A binder to this site on a RelE/ParE family toxin, part of a type II toxin-antitoxin system from Bacteroidota, faced a mixed chemical problem. Arginines lay close to acidic side chains, exposed backbone and small hydrophobic patches, so a group that suited one target residue could conflict with the next.

Target sequence: MEIIYKKRFLKDLKSIPAKAQLAIKSVLDSLRNSDSLETANVDYLKMEGQRPGGNYYRIRIGQYRMGIEYVHPDLVVIMVAVRGGFYNAFPPK

Starting antibody Fv: VH: EVQLVQSGAEVKKPGESLKISCKGSGYTFTDYYIGWVRQMPGKGLEWMGMINPGSSYTYYSEKFKVQVTISADKSISTAYLQWSSLKASDTAMYYCARRSNGGSETFDYWGQGTLVTVSS VL: DIVMTQTPLSLSVTPGQPASISCRSSQSLVELDGDNTLHWYLQKPGQSPQLLIYEASNRASGVPDRFSGSGSGTDFTLKISRVEAEDVGVYYCMQYLERPFTFGQGTKVEIK

Structure prediction before any mutation:
Amino acid sequence: MEIIYKKRFLKDLKSIPAKAQLAIKSVLDSLRNSDSLETANVDYLKMEGQRPGGNYYRIRIGQYRMGIEYVHPDLVVIMVAVRGGFYNAFPPK
Amino acid sequence: EVQLVQSGAEVKKPGESLKISCKGSGYTFTDYYIGWVRQMPGKGLEWMGMINPGSSYTYYSEKFKVQVTISADKSISTAYLQWSSLKASDTAMYYCARRSNGGSETFDYWGQGTLVTVSS
Amino acid sequence: DIVMTQTPLSLSVTPGQPASISCRSSQSLVELDGDNTLHWYLQKPGQSPQLLIYEASNRASGVPDRFSGSGSGTDFTLKISRVEAEDVGVYYCMQYLERPFTFGQGTKVEIK
Repeated sequence: MEIIYKKRFLKDLKSIPAKAQLAIKSVLDSLRNSDSLETANVDYLKMEGQRPGGNYYRIRIGQYRMGIEYVHPDLVVIMVAVRGGFYNAFPPK
Repeated sequence: EVQLVQSGAEVKKPGESLKISCKGSGYTFTDYYIGWVRQMPGKGLEWMGMINPGSSYTYYSEKFKVQVTISADKSISTAYLQWSSLKASDTAMYYCARRSNGGSETFDYWGQGTLVTVSS
Repeated sequence: DIVMTQTPLSLSVTPGQPASISCRSSQSLVELDGDNTLHWYLQKPGQSPQLLIYEASNRASGVPDRFSGSGSGTDFTLKISRVEAEDVGVYYCMQYLERPFTFGQGTKVEIK
């Protein structure tokens, strides 16, 4: 899959510990090397509470959550945060 | 309304195979994890593992990893718990439960349970 | 694996009296953003478990206000201010900080 990174995600990464950055990179590599989100062997779920027709998902990476927008085959990485802060900010309203 | 309906009670002999089911309705089945919980007679609850029914992504508690298989058929909104060779120690009540996909990660809906009895 | 230890394992209560159940974890359940990753479930006789308290202190929908949860880190408490006949069952704490998720042994609450 081709992955597009939002500026917010790149900013979020700067504040995340190096070990967690490695785990995030591993997940991004799995997504890039796969044909679809469903076949990437990543711990994802579709977000609850979004607008009808919304395509926002989160990927669990330890205590972190990575927010994406996914319409096959396009995947956009929007943000990453610790679990509590993540659910306060994602999905976009 | 969300419902999880499990297959009926089973009486089996050691060495037999078994596949029990958990059918979800009233929600988008592929949007939520399904977890399996064991309760041995007179004992507490044990989390066995989970599945994402949309991707078949699974996680097993190490205790159960080689003892059972967790699977799903998303076309019929059904998750499965399966043994290739039952033992008497597999005698228990088995629950499926839906995991909320919000921040709290609760088991918000439970199946009615499937009693599995394994005896010679 | 995180070990969850409940005390007492059995509790016999006169109707209308308070009850208190303790849950201790083998490591802190505080996640990076400060939330406590602990739930309480109730299993009434012959029924499936049901969510009672989430995130240590929040009552689930439909749960009476006589139930309250408290604690942080490794020590958590469930309190019933006045036990009623319908409160009979086995109470379980569960951690969800990390997989595998683990339950306490359960506390059986009975009416005297």

All structures and binding outcomes described here were computed, not measured. Antibody residues are marked heavy or light, unmarked residues belong to the target, and numbering is sequential along each chain.

In the starting design, which served as the first lead, heavy CDR1 and CDR2 lay along the target stretch from Glu38 to Glu48. Heavy CDR3 reached from there to Arg60, Arg65 and Arg83, while light CDR1 covered Gln63, Tyr64 and Val82.

Mutating heavy asparagine 101 to histidine, in CDR3, was predicted to be harmful. The asparagine had hydrogen-bonded to the Lys46 backbone and rested against Glu48. The variant could not be placed reliably on the target, so its contacts were unknown, but a rigid imidazole may have been unable to reproduce the amide's geometry. The asparagine stayed.

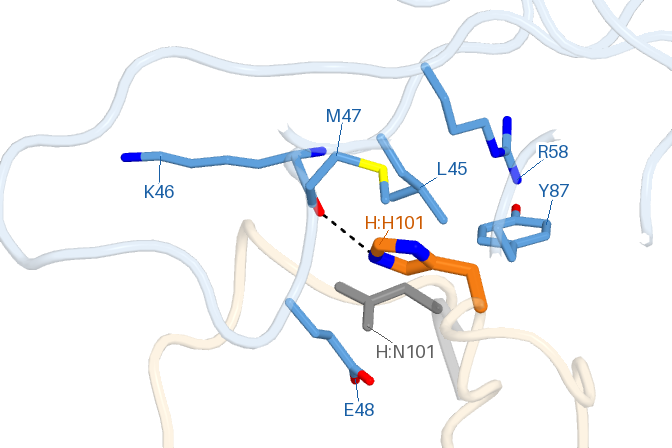
Heavy asparagine 101 (gray) to histidine (orange), with target residues including Lys46 and Glu48 in blue. In every panel, a dashed line is a polar contact in that particular model; some don't hold up in repeat predictions, and the text doesn't count them.

Light arginine 99 to asparagine, in CDR3, was computed to be unfavorable. The arginine had formed a salt bridge with Asp43 while lying against the like-charged Arg60. No dependable binding arrangement emerged with the short, neutral replacement, which suggested that the salt bridge outweighed the nearby repulsion. The mutation was dropped.

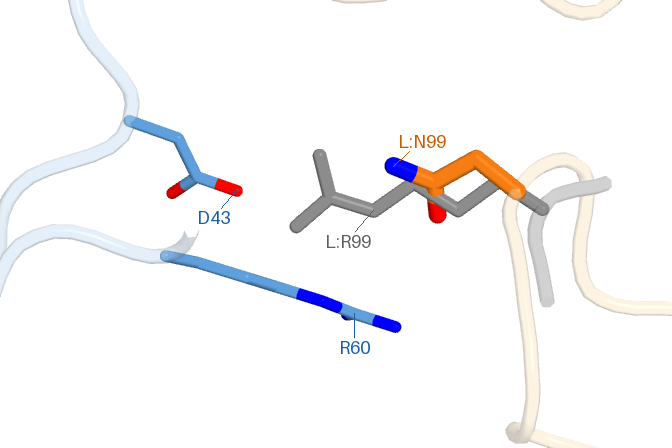
Light arginine 99 to asparagine, with target Asp43 and Arg60.

A variant combining heavy glycine 103 to arginine with light tyrosine 96 to aspartate, one in each CDR3, was predicted to be beneficial. Heavy Arg103 kept the glycine's backbone hydrogen bond to Arg83, and its side chain now lay against Tyr87 and hydrogen-bonded to Asn88. Heavy Glu105 also engaged Arg83 and Tyr87. Light Tyr96 had only grazed Arg60 and Arg83, and the aspartate made no persistent contact, although its charge may have suited those arginines. The credit could not be divided, and both mutations entered the current lead.

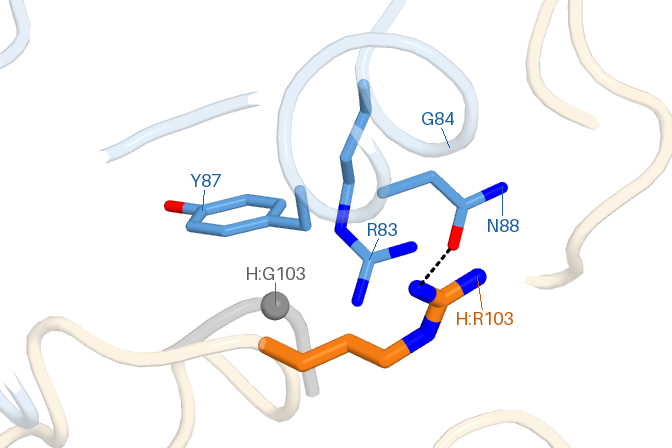
Heavy glycine 103 to arginine, with target Arg83, Tyr87 and Asn88.

In heavy CDR2, asparagine 52 to leucine together with serine 55 to aspartate was predicted to be strongly deleterious. Both original residues had touched and hydrogen-bonded to Tyr44, and the serine also lay against Glu38. The variant had no reliable placement and was discarded. Repulsion between the new carboxylate and Glu38 was a plausible cause, though a contribution from leucine could not be excluded.

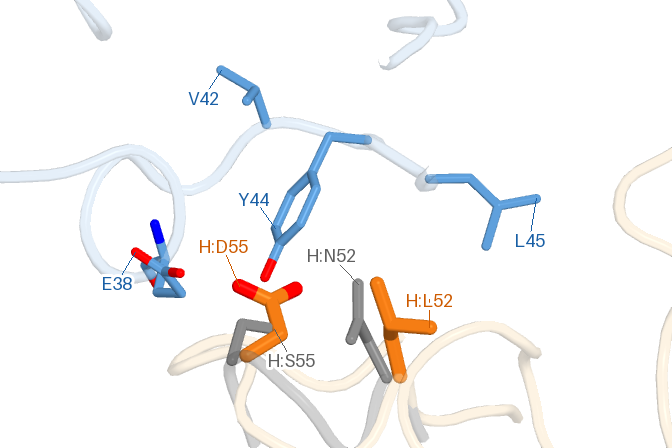
Heavy asparagine 52 to leucine and serine 55 to aspartate, with target Glu38 and Tyr44.

Heavy aspartate 31 to glycine in CDR1, paired with heavy glycine 102 to lysine in CDR3, was computed to be highly unfavorable. The aspartate had rested on Lys46, and the backbone of heavy Gly102 had hydrogen-bonded to Glu48. Without a trustworthy model of the complex, the cause remained uncertain. The CDR3 loop may have needed glycine's small size and flexibility, or the lost charge near Lys46 may have mattered. Neither mutation was kept.

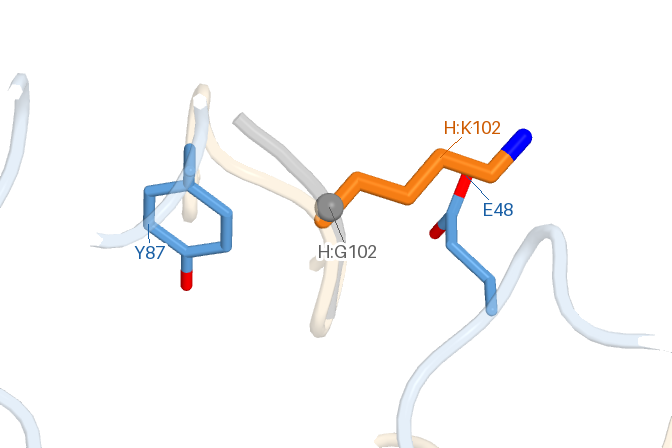
Heavy glycine 102 to lysine, laid onto the current lead's pose, with target Glu48 and Tyr87.

On its own, heavy asparagine 52 to isoleucine was predicted to be helpful. It exchanged the contact with Tyr44, including a hydrogen bond to its backbone, for packing against Asp43. Heavy Tyr57 and heavy Tyr59 also settled against Asp43, and heavy Tyr33 gained a hydrogen bond to Arg58. The compact, branched side chain may have seated these tyrosines well enough to repay the lost bond. This variant became the current lead.

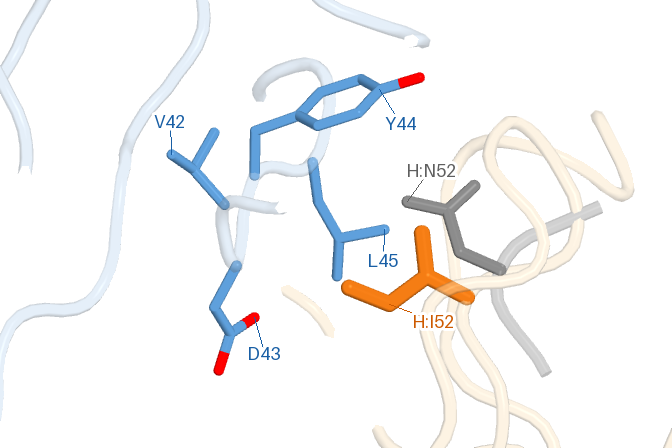
Heavy asparagine 52 to isoleucine, with target Val42 through Leu45.

Changing heavy asparagine 101 to tyrosine and heavy arginine 103 to methionine was predicted to be very harmful. The tyrosine still bonded to the Lys46 backbone and now reached Tyr87, but no longer lay against Glu48. Methionine preserved the backbone bond to Arg83 and the Tyr87 contact while losing the hydrogen bond to Asn88. Polar side chains may have suited this part of CDR3 better, although such modest changes did not fully explain so large a penalty. The current lead stood.

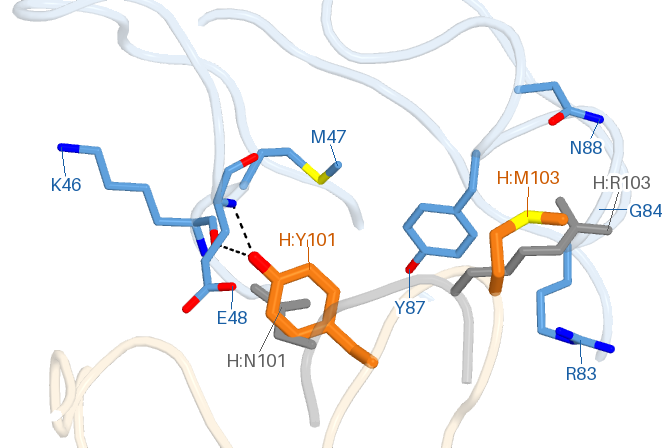
Heavy asparagine 101 to tyrosine and arginine 103 to methionine, with target Lys46, Glu48, Tyr87 and Asn88.

Heavy arginine 99 to isoleucine in CDR3, with light glutamate 31 to threonine in CDR1, was computed to be highly favorable. The arginine had held a positive charge near Arg60, whereas isoleucine had no lasting target contact. The threonine gave up the glutamate's salt bridge to Arg83 and merely brushed that residue and Gln63. Elsewhere, heavy Ser56 gained hydrogen bonds to the Glu38 backbone. Relief of charge repulsion was a reasonable explanation, but neither mutation was tested alone. Both were carried into the current lead.

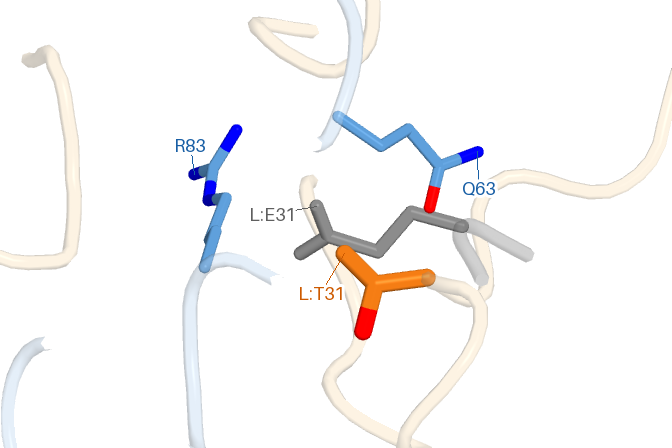
Light glutamate 31 to threonine, with target Gln63 and Arg83.

The pairing of heavy glycine 54 to phenylalanine in CDR2 and light threonine 37 to arginine in CDR1 was predicted to be severely deleterious. Both positions had scarcely reached the target. Now the phenyl ring pressed on Glu38, the arginine lay against the like-charged Arg83, and heavy Ser56 lost its bonds to the Glu38 and Asn41 backbone. Repulsion, crowding or both could have been responsible, and the pair was set aside.

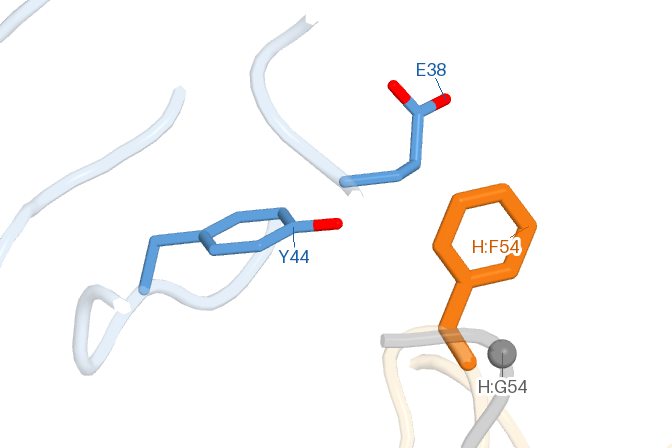
Heavy glycine 54 to phenylalanine, with target Glu38 and Tyr44.

Together, heavy aspartate 31 to tyrosine and heavy isoleucine 52 to alanine were predicted to be neutral. The tyrosine lay across Lys46 and Glu48, where the aspartate by now made only glancing contact. Alanine was too short to maintain isoleucine's packing on Asp43 and Tyr44. A gain in one loop may have offset a loss in the other, and the current lead was retained.

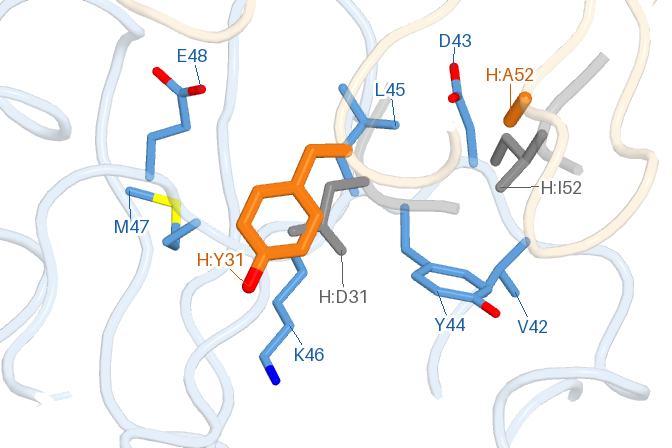
Heavy aspartate 31 to tyrosine and isoleucine 52 to alanine, with target Val42 through Glu48.

Heavy isoleucine 52 to tyrosine, combined with light leucine 32 to tyrosine in CDR1, was predicted to be harmful. Light Tyr32 reproduced leucine's contacts with Gln63, Tyr64 and Val82. Heavy Tyr52 left Asp43 and reached Leu45 and the Lys46 backbone, while heavy Tyr33 lost its Asp43 packing and its bond to Arg58. The larger ring at heavy 52 may have displaced its neighbor, though the light mutation could also have contributed. Neither was adopted.

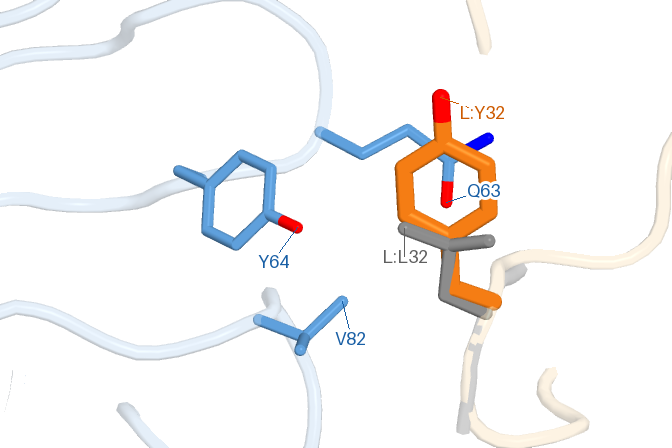
Light leucine 32 to tyrosine, with target Gln63, Tyr64 and Val82.

A variant carrying heavy isoleucine 52 to valine and, in CDR3, light leucine 97 to isoleucine was predicted to be harmless. Valine held on to Tyr44 but not Asp43, and light Ile97 met Gln63 as leucine had. Similar aliphatic side chains seemed to be tolerated, but they offered no advantage and were not carried forward.

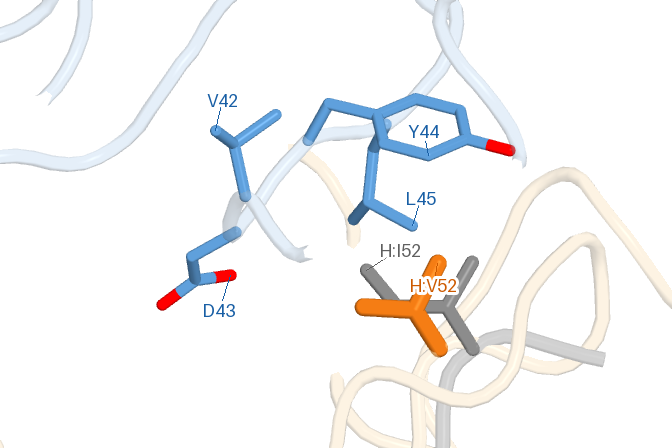
Heavy isoleucine 52 to valine, with target Asp43 and Tyr44.

Heavy serine 55 to asparagine was predicted to be neutral. The longer side chain kept the Tyr44 contact, touched Glu38 and hydrogen-bonded to the Val42 backbone. Meanwhile, heavy Ser56 lost its bonds to Glu38 and heavy Ile52 came away from Tyr44. The loop apparently traded contacts of similar worth, so serine remained.

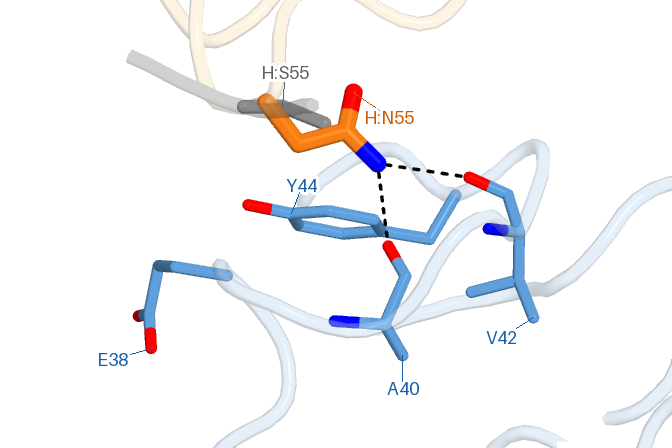
Heavy serine 55 to asparagine, with target Glu38, Val42 and Tyr44.

In light CDR3, phenylalanine 101 to tyrosine was computed to be neither favorable nor unfavorable. Phenylalanine had only skimmed Arg60, and the added hydroxyl found no stable partner on the target. Heavy Glu105 shifted a salt bridge from Arg58 to Arg65, probably an even exchange. The current lead was unchanged.

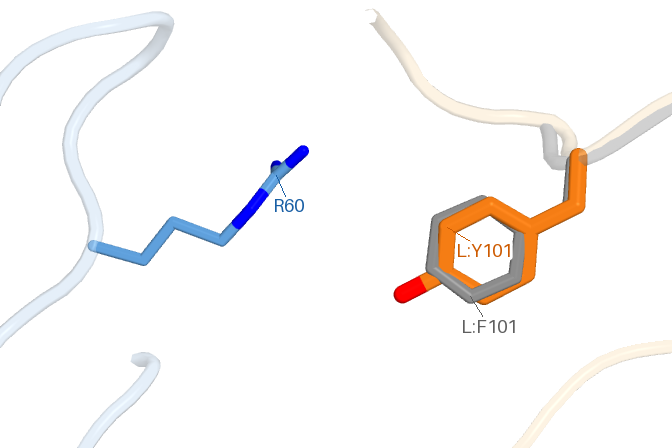
Light phenylalanine 101 to tyrosine, with target Arg60.

Mutating heavy tyrosine 33 to isoleucine in CDR1, along with heavy isoleucine 52 to leucine, was predicted to be deleterious. The tyrosine had hydrogen-bonded to Asp43 and Arg58 while resting on Asp43 and Leu45, and its replacement retained only the Leu45 contact. Heavy Leu52 touched Tyr44 and Leu45 but no longer Asp43. Loss of the hydroxyl was a likely cost, although leucine had appeared only in unfavorable pairs and may have shared the blame. Both mutations were rejected.

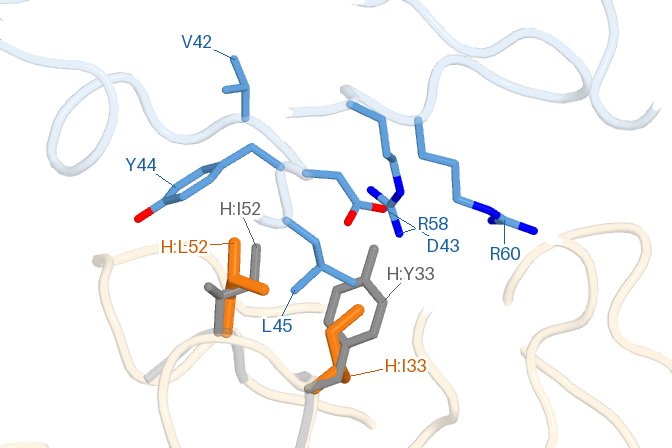
Heavy tyrosine 33 to isoleucine and isoleucine 52 to leucine, with target Asp43, Tyr44, Leu45 and Arg58.

The best design overall differed from the start by heavy Ile52, heavy Ile99, heavy Arg103, light Thr31 and light Asp96. It was computed to be far more favorable, and its interface was modelled with confidence.

Final sequence: VH: EVQLVQSGAEVKKPGESLKISCKGSGYTFTDYYIGWVRQMPGKGLEWMGMIIPGSSYTYYSEKFKVQVTISADKSISTAYLQWSSLKASDTAMYYCARISNGRSETFDYWGQGTLVTVSS VL: DIVMTQTPLSLSVTPGQPASISCRSSQSLVTLDGDNTLHWYLQKPGQSPQLLIYEASNRASGVPDRFSGSGSGTDFTLKISRVEAEDVGVYYCMQDLERPFTFGQGTKVEIK

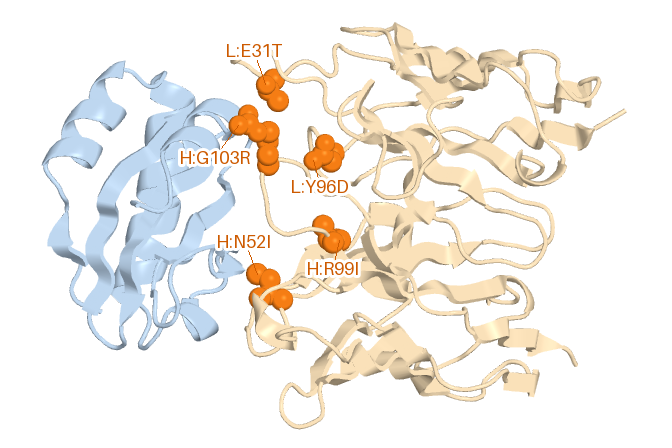
The final complex, with the target pale blue, the antibody pale orange and the side chains that differ from the start as orange spheres.

Along the target's Asp43 to Glu48 stretch, the predictions favored a hydrogen-bonding aromatic, tyrosine, at heavy 33 and a compact aliphatic residue such as isoleucine or valine at heavy 52. They also favored keeping heavy Asn101 against the Lys46 backbone, followed by a small heavy Gly102 and a long, polar heavy Arg103 reaching Tyr87 and Asn88. Light Leu32 supplied hydrophobic contact with Tyr64 and Val82.

Charge was favored where it had a partner: in the final model heavy Glu105 paired with Arg58 and Arg60, light Asp96 with Arg83, and light Arg99 with Asp43. Drawing mostly on paired mutations, the predictions argued against unpaired positive charge near Arg60 or Arg83, an acid or a bulky ring facing Glu38, and aromatic side chains at heavy 52 or heavy 101.